Side-chain replacements in a minibinder against SET

The target is the SET nuclear proto-oncogene protein from Sarcopterygii: MSAPAAKASKKELNSNHDGADETSEKEQQEAIEHIDEVQNEIDRLNEQASEEILKVEQKYNKLRQPFFQKRSELIAKIPNFWVTTFVNHPQVSALLGEEDEEALHYLTRVEVIEFEDIKSGYRIDFYFDENPYFENKTLSKEFHLNESGDPSSKSTEIKWKAGKVSVLYELSITCVCVCC

The starting binder has 65 residues: GERRSLFEALFFRAQLDLLIYEALVKIAGKNGDDDDRDRFEKRANRINVRYARVYRFFSREISRQ

All structures and binding changes here are computed predictions, not measurements.

How does a mutant with E to A at position 8 and I to D at position 20 fare against the parent, the best design so far? Binder E8 rests on target Y122, and I20 on target R71, I75, F81 and W82. It is predicted to fare worse, with no reliable placement on the target. A charge in that largely oily patch is a plausible cause, though either replacement could contribute. Both are dropped.

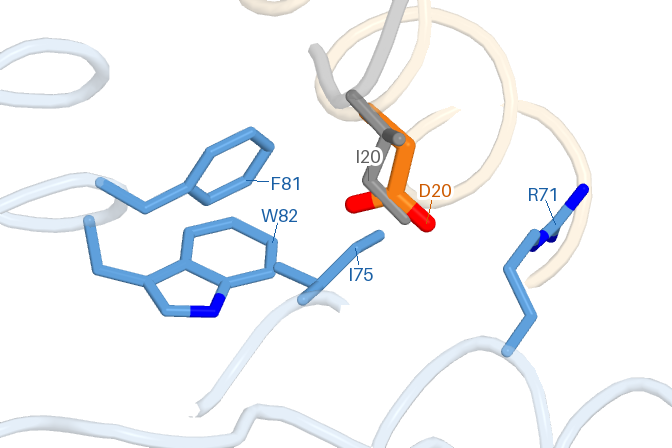
I to D at position 20 beside target R71, I75, F81 and W82, with the old side chain gray, the new one orange and target residues blue. In every panel, a dashed line is a polar contact in that particular model; a bond that most other predictions lack is treated as absent in the text.

Would I to D at position 27 with F to I at position 58 bind more weakly or more strongly? I27 touches target F81, and loop residue F58 touches target S50 and L54. Probably neither, by prediction, so the parent stays. D27 has no lasting contact, while I58 meets target I53 and L54, suggesting that a smaller hydrophobic group can serve there.

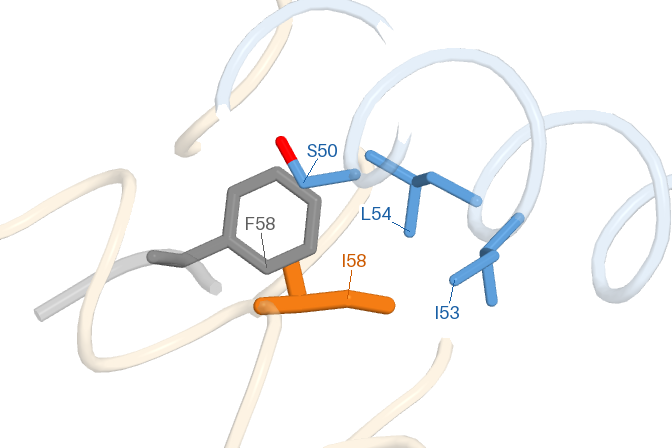
F to I at position 58, with target S50, I53 and L54.

Keep or toss L to E at position 16 with L to S at position 19? These first-helix leucines lie against the target, L16 on W82 and V110, L19 on T85 and H89. Toss; predicted binding worsens, and no dependable pose emerges. The pair removes hydrophobic surface and may bury a charge, but their effects cannot be separated.

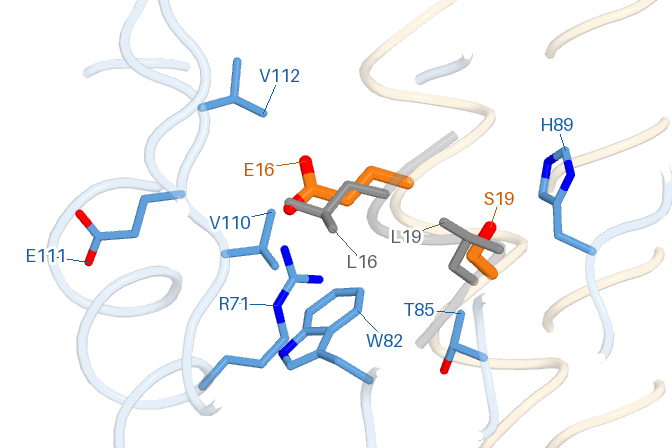
L to E at position 16 and L to S at position 19, with target W82, T85, H89 and V110.

Does E to K at position 2 make a weaker or stronger partner? E2 forms a salt bridge with target K119. Apparently neither, as modelled, and the parent stands. K2 finds no stable contact, so that bridge near the binder's tip seems dispensable.

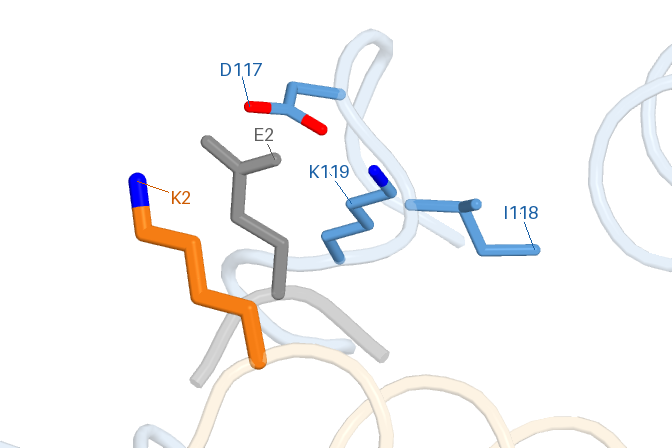
E to K at position 2, near target D117, I118 and K119.

Would you expect E to I at position 2 with F to Y at position 58 to loosen the hold? E2 pairs with target K119, and F58 leans on target S50 and L54. No, the predicted hold is unchanged, and neither is kept. I2 lies against target I118 and K119, while Y58 loses steady contact. Both positions look tolerant.

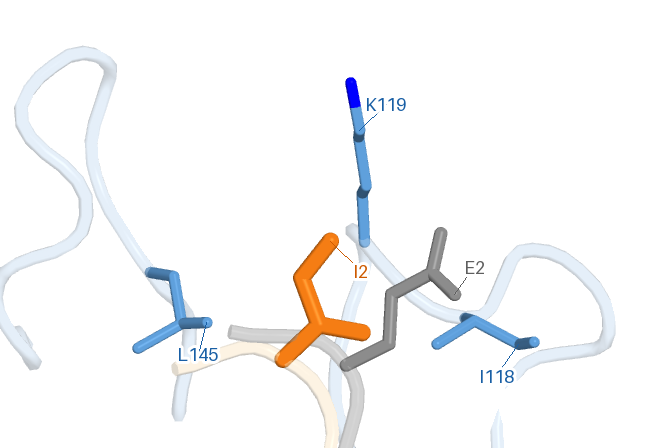
E to I at position 2, with target I118, K119 and L145.

Does R to I at position 13 send binding up, down or flat? R13 touches target N61, F68 and V112, hydrogen bonds to the V112 backbone and forms a salt bridge with E114. Up, in the prediction, and this mutant becomes the parent. I13 keeps only F68 and V112. Perhaps a compact hydrophobic group suits those two well enough to outweigh arginine's polar bonds, which come at the cost of shedding water.

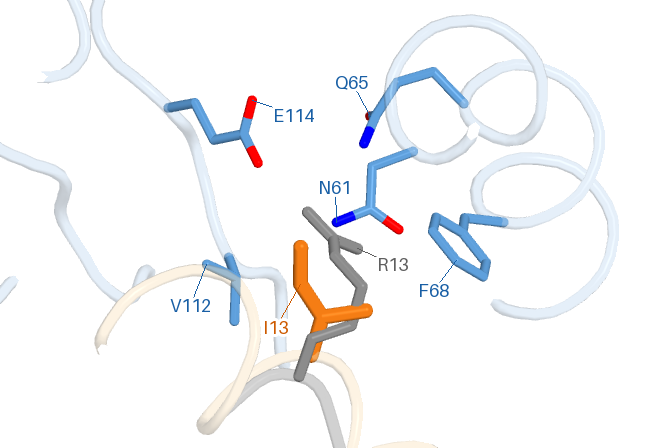
R to I at position 13, among target N61, F68, V112 and E114.

How does I to N at position 13 fare? The parent's isoleucine sits against target F68 and V112. It is predicted to fare worse, so I13 stays. Asparagine retains V112 and hydrogen bonds to target N61 but loses F68, which suggests that reaching this ring matters more than the added bond.

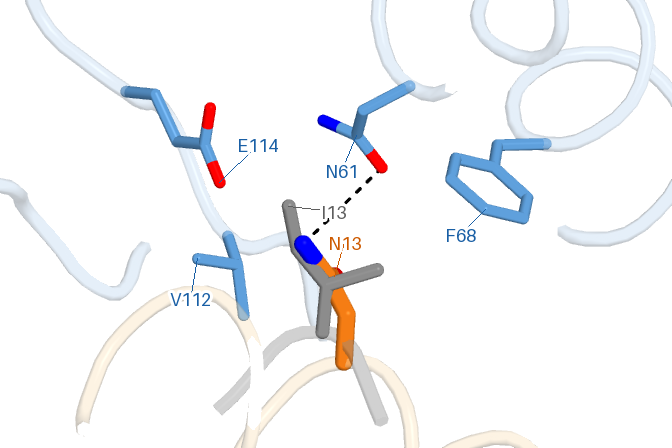
I to N at position 13, with target N61, F68 and V112.

Would S to M at position 5 with A to Q at position 23 weaken or strengthen binding? S5 only grazes target G121, Y122 and L145, while A23 touches target F81 and T85. The predicted binding is much stronger, and both enter the parent. M5 nestles against target G121, Y122, F143, H144 and L145. Q23 keeps alanine's contacts and adds a hydrogen bond to target T84. Both longer side chains probably fill unused space, though their shares of the gain are unknown.

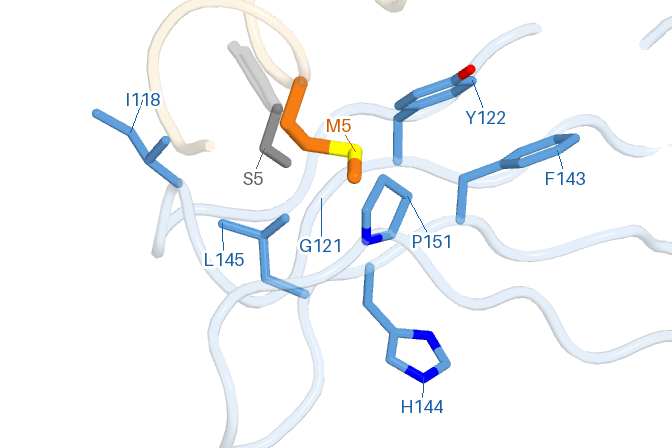
S to M at position 5, with target G121, Y122, F143, H144 and L145.

Are L to V at position 10 and K to R at position 26 worth keeping? L10 contacts target L54 and E57, and K26 just brushes target N88. Predicted binding is unaffected, so the parent is retained. V10 keeps the same neighbors and R26 settles against N88; these conservative replacements seem to preserve much the same fit.

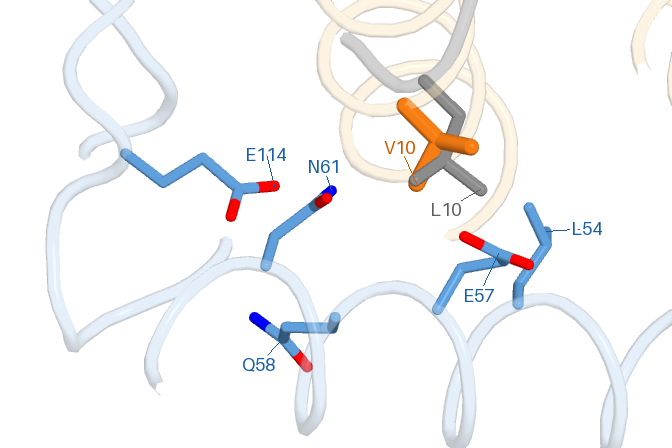
L to V at position 10, beside target L54 and E57.

Is a mutant with D to H at position 17 and L to M at position 19 a weaker or stronger partner? D17 makes a salt bridge with target R71, and L19 touches target T85. Weaker, the model suggests, and it is set aside. H17 touches target F68 and hydrogen bonds to R71, while M19 extends to target F86 and H89. Losing the charge pair may cost more than these contacts return.

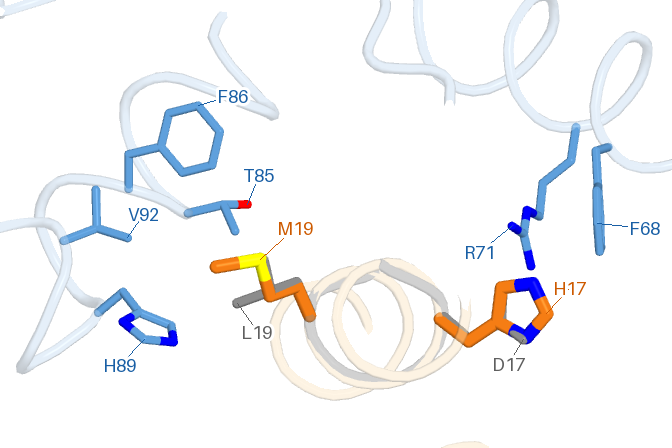
D to H at position 17 and L to M at position 19, with target F68, R71, T85, F86 and H89.

Would G to S at position 1 with L to R at position 6 loosen the hold? G1 skims target L145 and G149, and L6 lies on target L54 and Q58. No, they are predicted to tighten it, and both are carried forward. S1 remains marginal. R6 keeps leucine's contacts and hydrogen bonds to Q58, while binder R3 trades contact with L54 for a hydrogen bond to target S50. Arginine's long stem and polar tip may suit this mixed surface, although it is not tested alone.

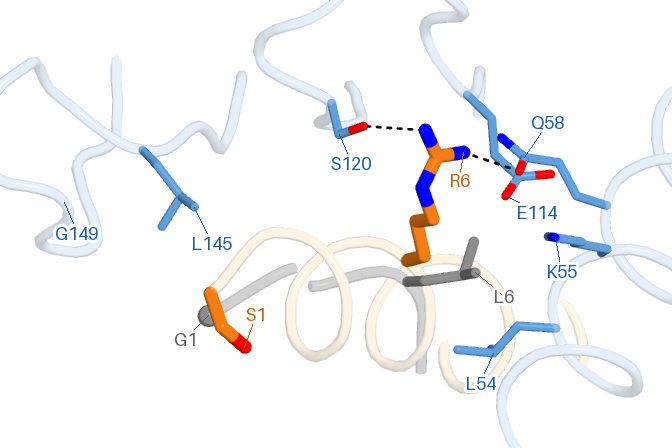
G to S at position 1 and L to R at position 6, with target L54, Q58, L145 and G149.

Up, down or flat for F to A at position 12 with L to M at position 19? F12 covers target Y122, I124 and C180, and L19 meets target T85. Flat, as computed, leaving the parent in place. A12 touches target V112 and Y122, while M19 adds target F86, H89 and V178. Methionine might be offsetting the missing ring, or neither replacement may matter much.

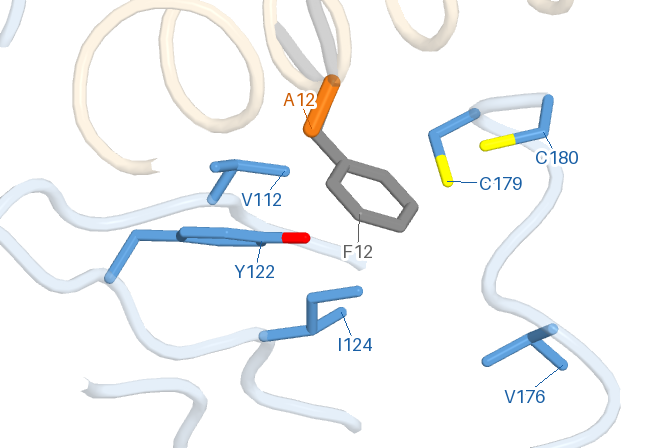
F to A at position 12, with target V112, Y122, I124 and C180.

How does F to A at position 12 fare alone? Again the ring starts against target Y122, I124 and C180. It is predicted to fare about equally, and F12 remains. A12 touches V112 and Y122, and binder R6 gains a salt bridge to target E51. The ring appears optional. M19 therefore seems neutral too, pointing to position 17 for the earlier loss.

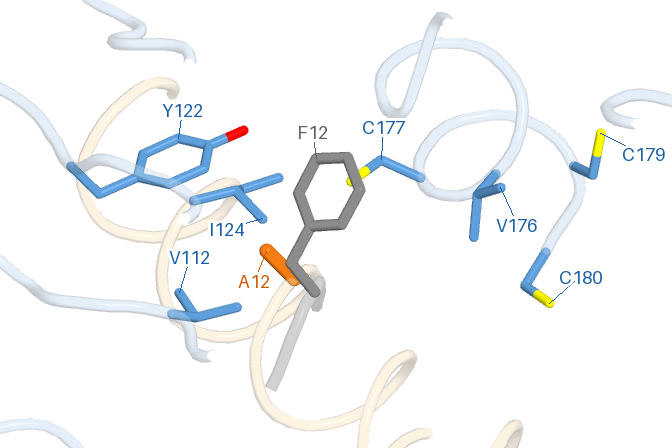
F to A at position 12 on its own, near target V112, Y122 and I124.

Would E to Q at position 2 with L to N at position 16 bind more weakly or more strongly? E2 now hardly reaches target I118 and L145, while L16 contacts target W82, V110, E111 and V112. Roughly equal binding is predicted, so nothing is adopted. Q2 touches L145, N16 hydrogen bonds to the V110 backbone, and binder L19 picks up W82. These may compensate for the leucine, so the earlier loss with E16 and S19 need not mean that position 16 rejects polarity.

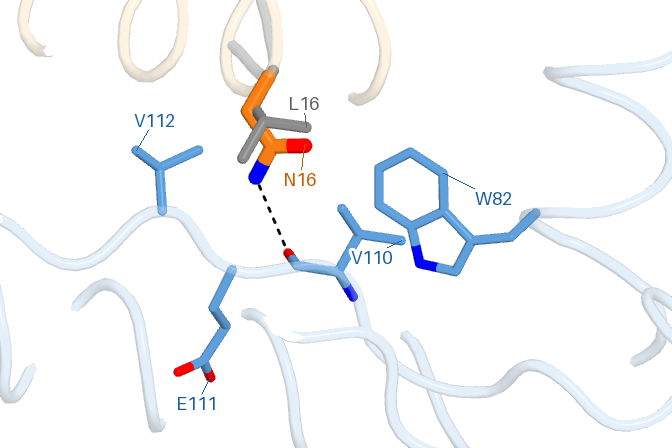
L to N at position 16, with target W82, V110, E111 and V112.

Keep or toss L to V at position 24 with F to H at position 57? L24 rests on target F81. F57, in the second helix, touches target A49 and I53 and makes a backbone hydrogen bond with S50. Toss; computed binding worsens. V24 scarcely reaches F81, H57 contacts S50 and I53 without that bond, and binder Q23 loses its bond to target T84. Poorer hydrophobic coverage at either site could be responsible.

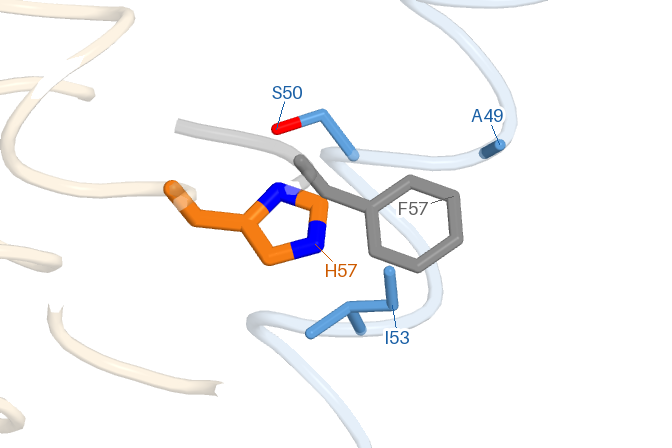
F to H at position 57, with target A49, S50 and I53.

Do L to Q at position 10 and Q to D at position 23 make a weaker or stronger partner? L10 touches target E57, while Q23 lies on target F81 and T85 and hydrogen bonds to T84 and T85. Weaker, according to the prediction, and both are discarded. Q10 adds a hydrogen bond to the backbone of target L54, while D23 loses the T84 bond. A short, charged side chain beside F81 may fit poorly, but Q10 could share the blame.

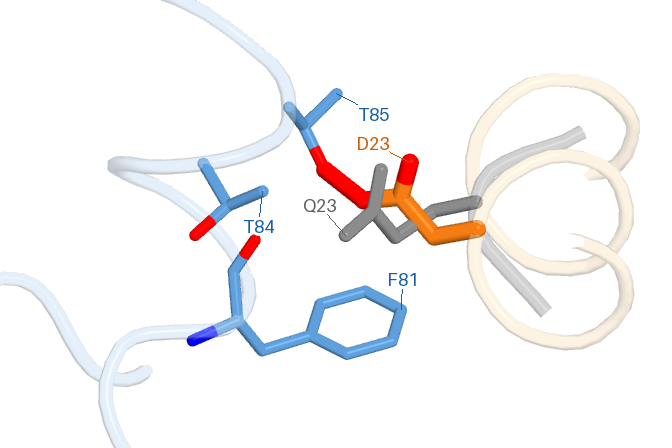
Q to D at position 23, with target F81, T84 and T85.

Would you expect F to L at position 7 with F to V at position 57 to loosen the hold? F7 grazes target L54, and F57 meets target A49, S50 and I53. No, the modelled hold is unchanged, as is the parent. L7 settles on L54, and V57 touches S50 and I53 without the backbone bond, suggesting that neither that bond nor the ring is essential.

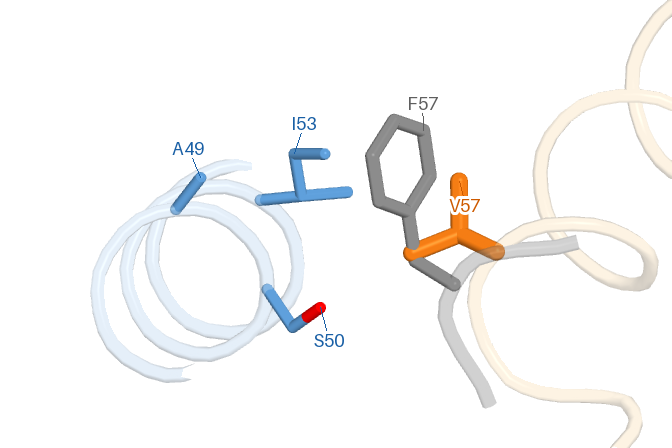
F to V at position 57, beside target A49, S50 and I53.

Is binding up, down or flat with F to V at position 12 and I to Q at position 13? F12 contacts target Y122, I124 and C180, and I13 contacts target N61, F68, V112 and E114. Flat, by prediction, so neither is kept. V12 touches V112, Y122 and I124, while Q13 holds only F68. Glutamine's extra length may preserve the contact that asparagine misses, though V12 could also be compensating.

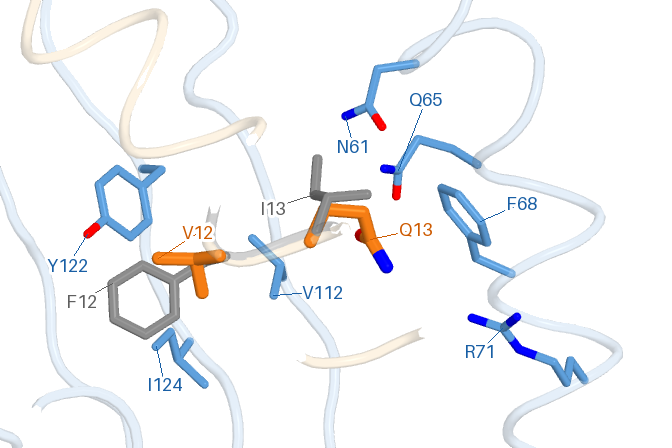
F to V at position 12 and I to Q at position 13, with target F68, V112, Y122 and I124.

Which design is best overall? It carries S1, M5, R6, I13 and Q23, and is predicted to bind far better than the start, with a confidently modelled interface: SERRMRFEALFFIAQLDLLIYEQLVKIAGKNGDDDDRDRFEKRANRINVRYARVYRFFSREISRQ

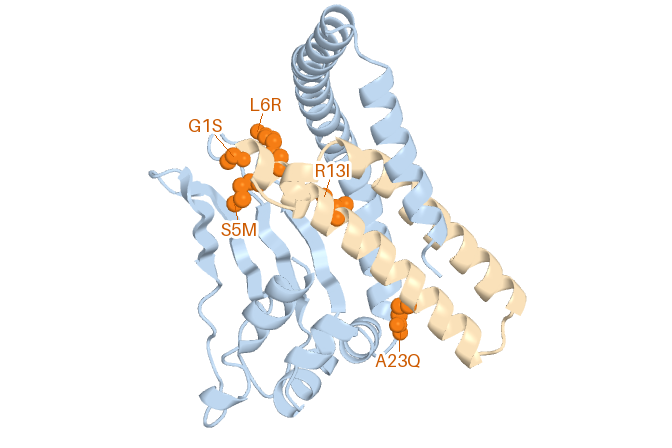
The whole final complex, with the target pale blue, the binder pale orange and side chains that differ from the start as orange spheres.

What does this target want from a binder? The predictions favor a first helix that lays hydrophobic side chains along the target: methionine at position 5 against F143, H144 and L145, isoleucine at 13 against F68 and V112, and isoleucine at 20 against I75, F81 and W82, with leucine at 24 also covering F81. They favor well-placed polar partners too: arginine at 6 for target Q58, aspartate at 17 for R71 and glutamine at 23 for T84 and T85. Apart from position 13, these preferences rest on paired replacements.

Binder positions 2, 12 and 58 look flexible, and valine appears acceptable at 10 and 57. The predictions argue against asparagine at 13 and, less certainly, against acidic side chains at 16, 20 or 23, giving up the salt bridge at 17, and combining valine at 24 with histidine at 57.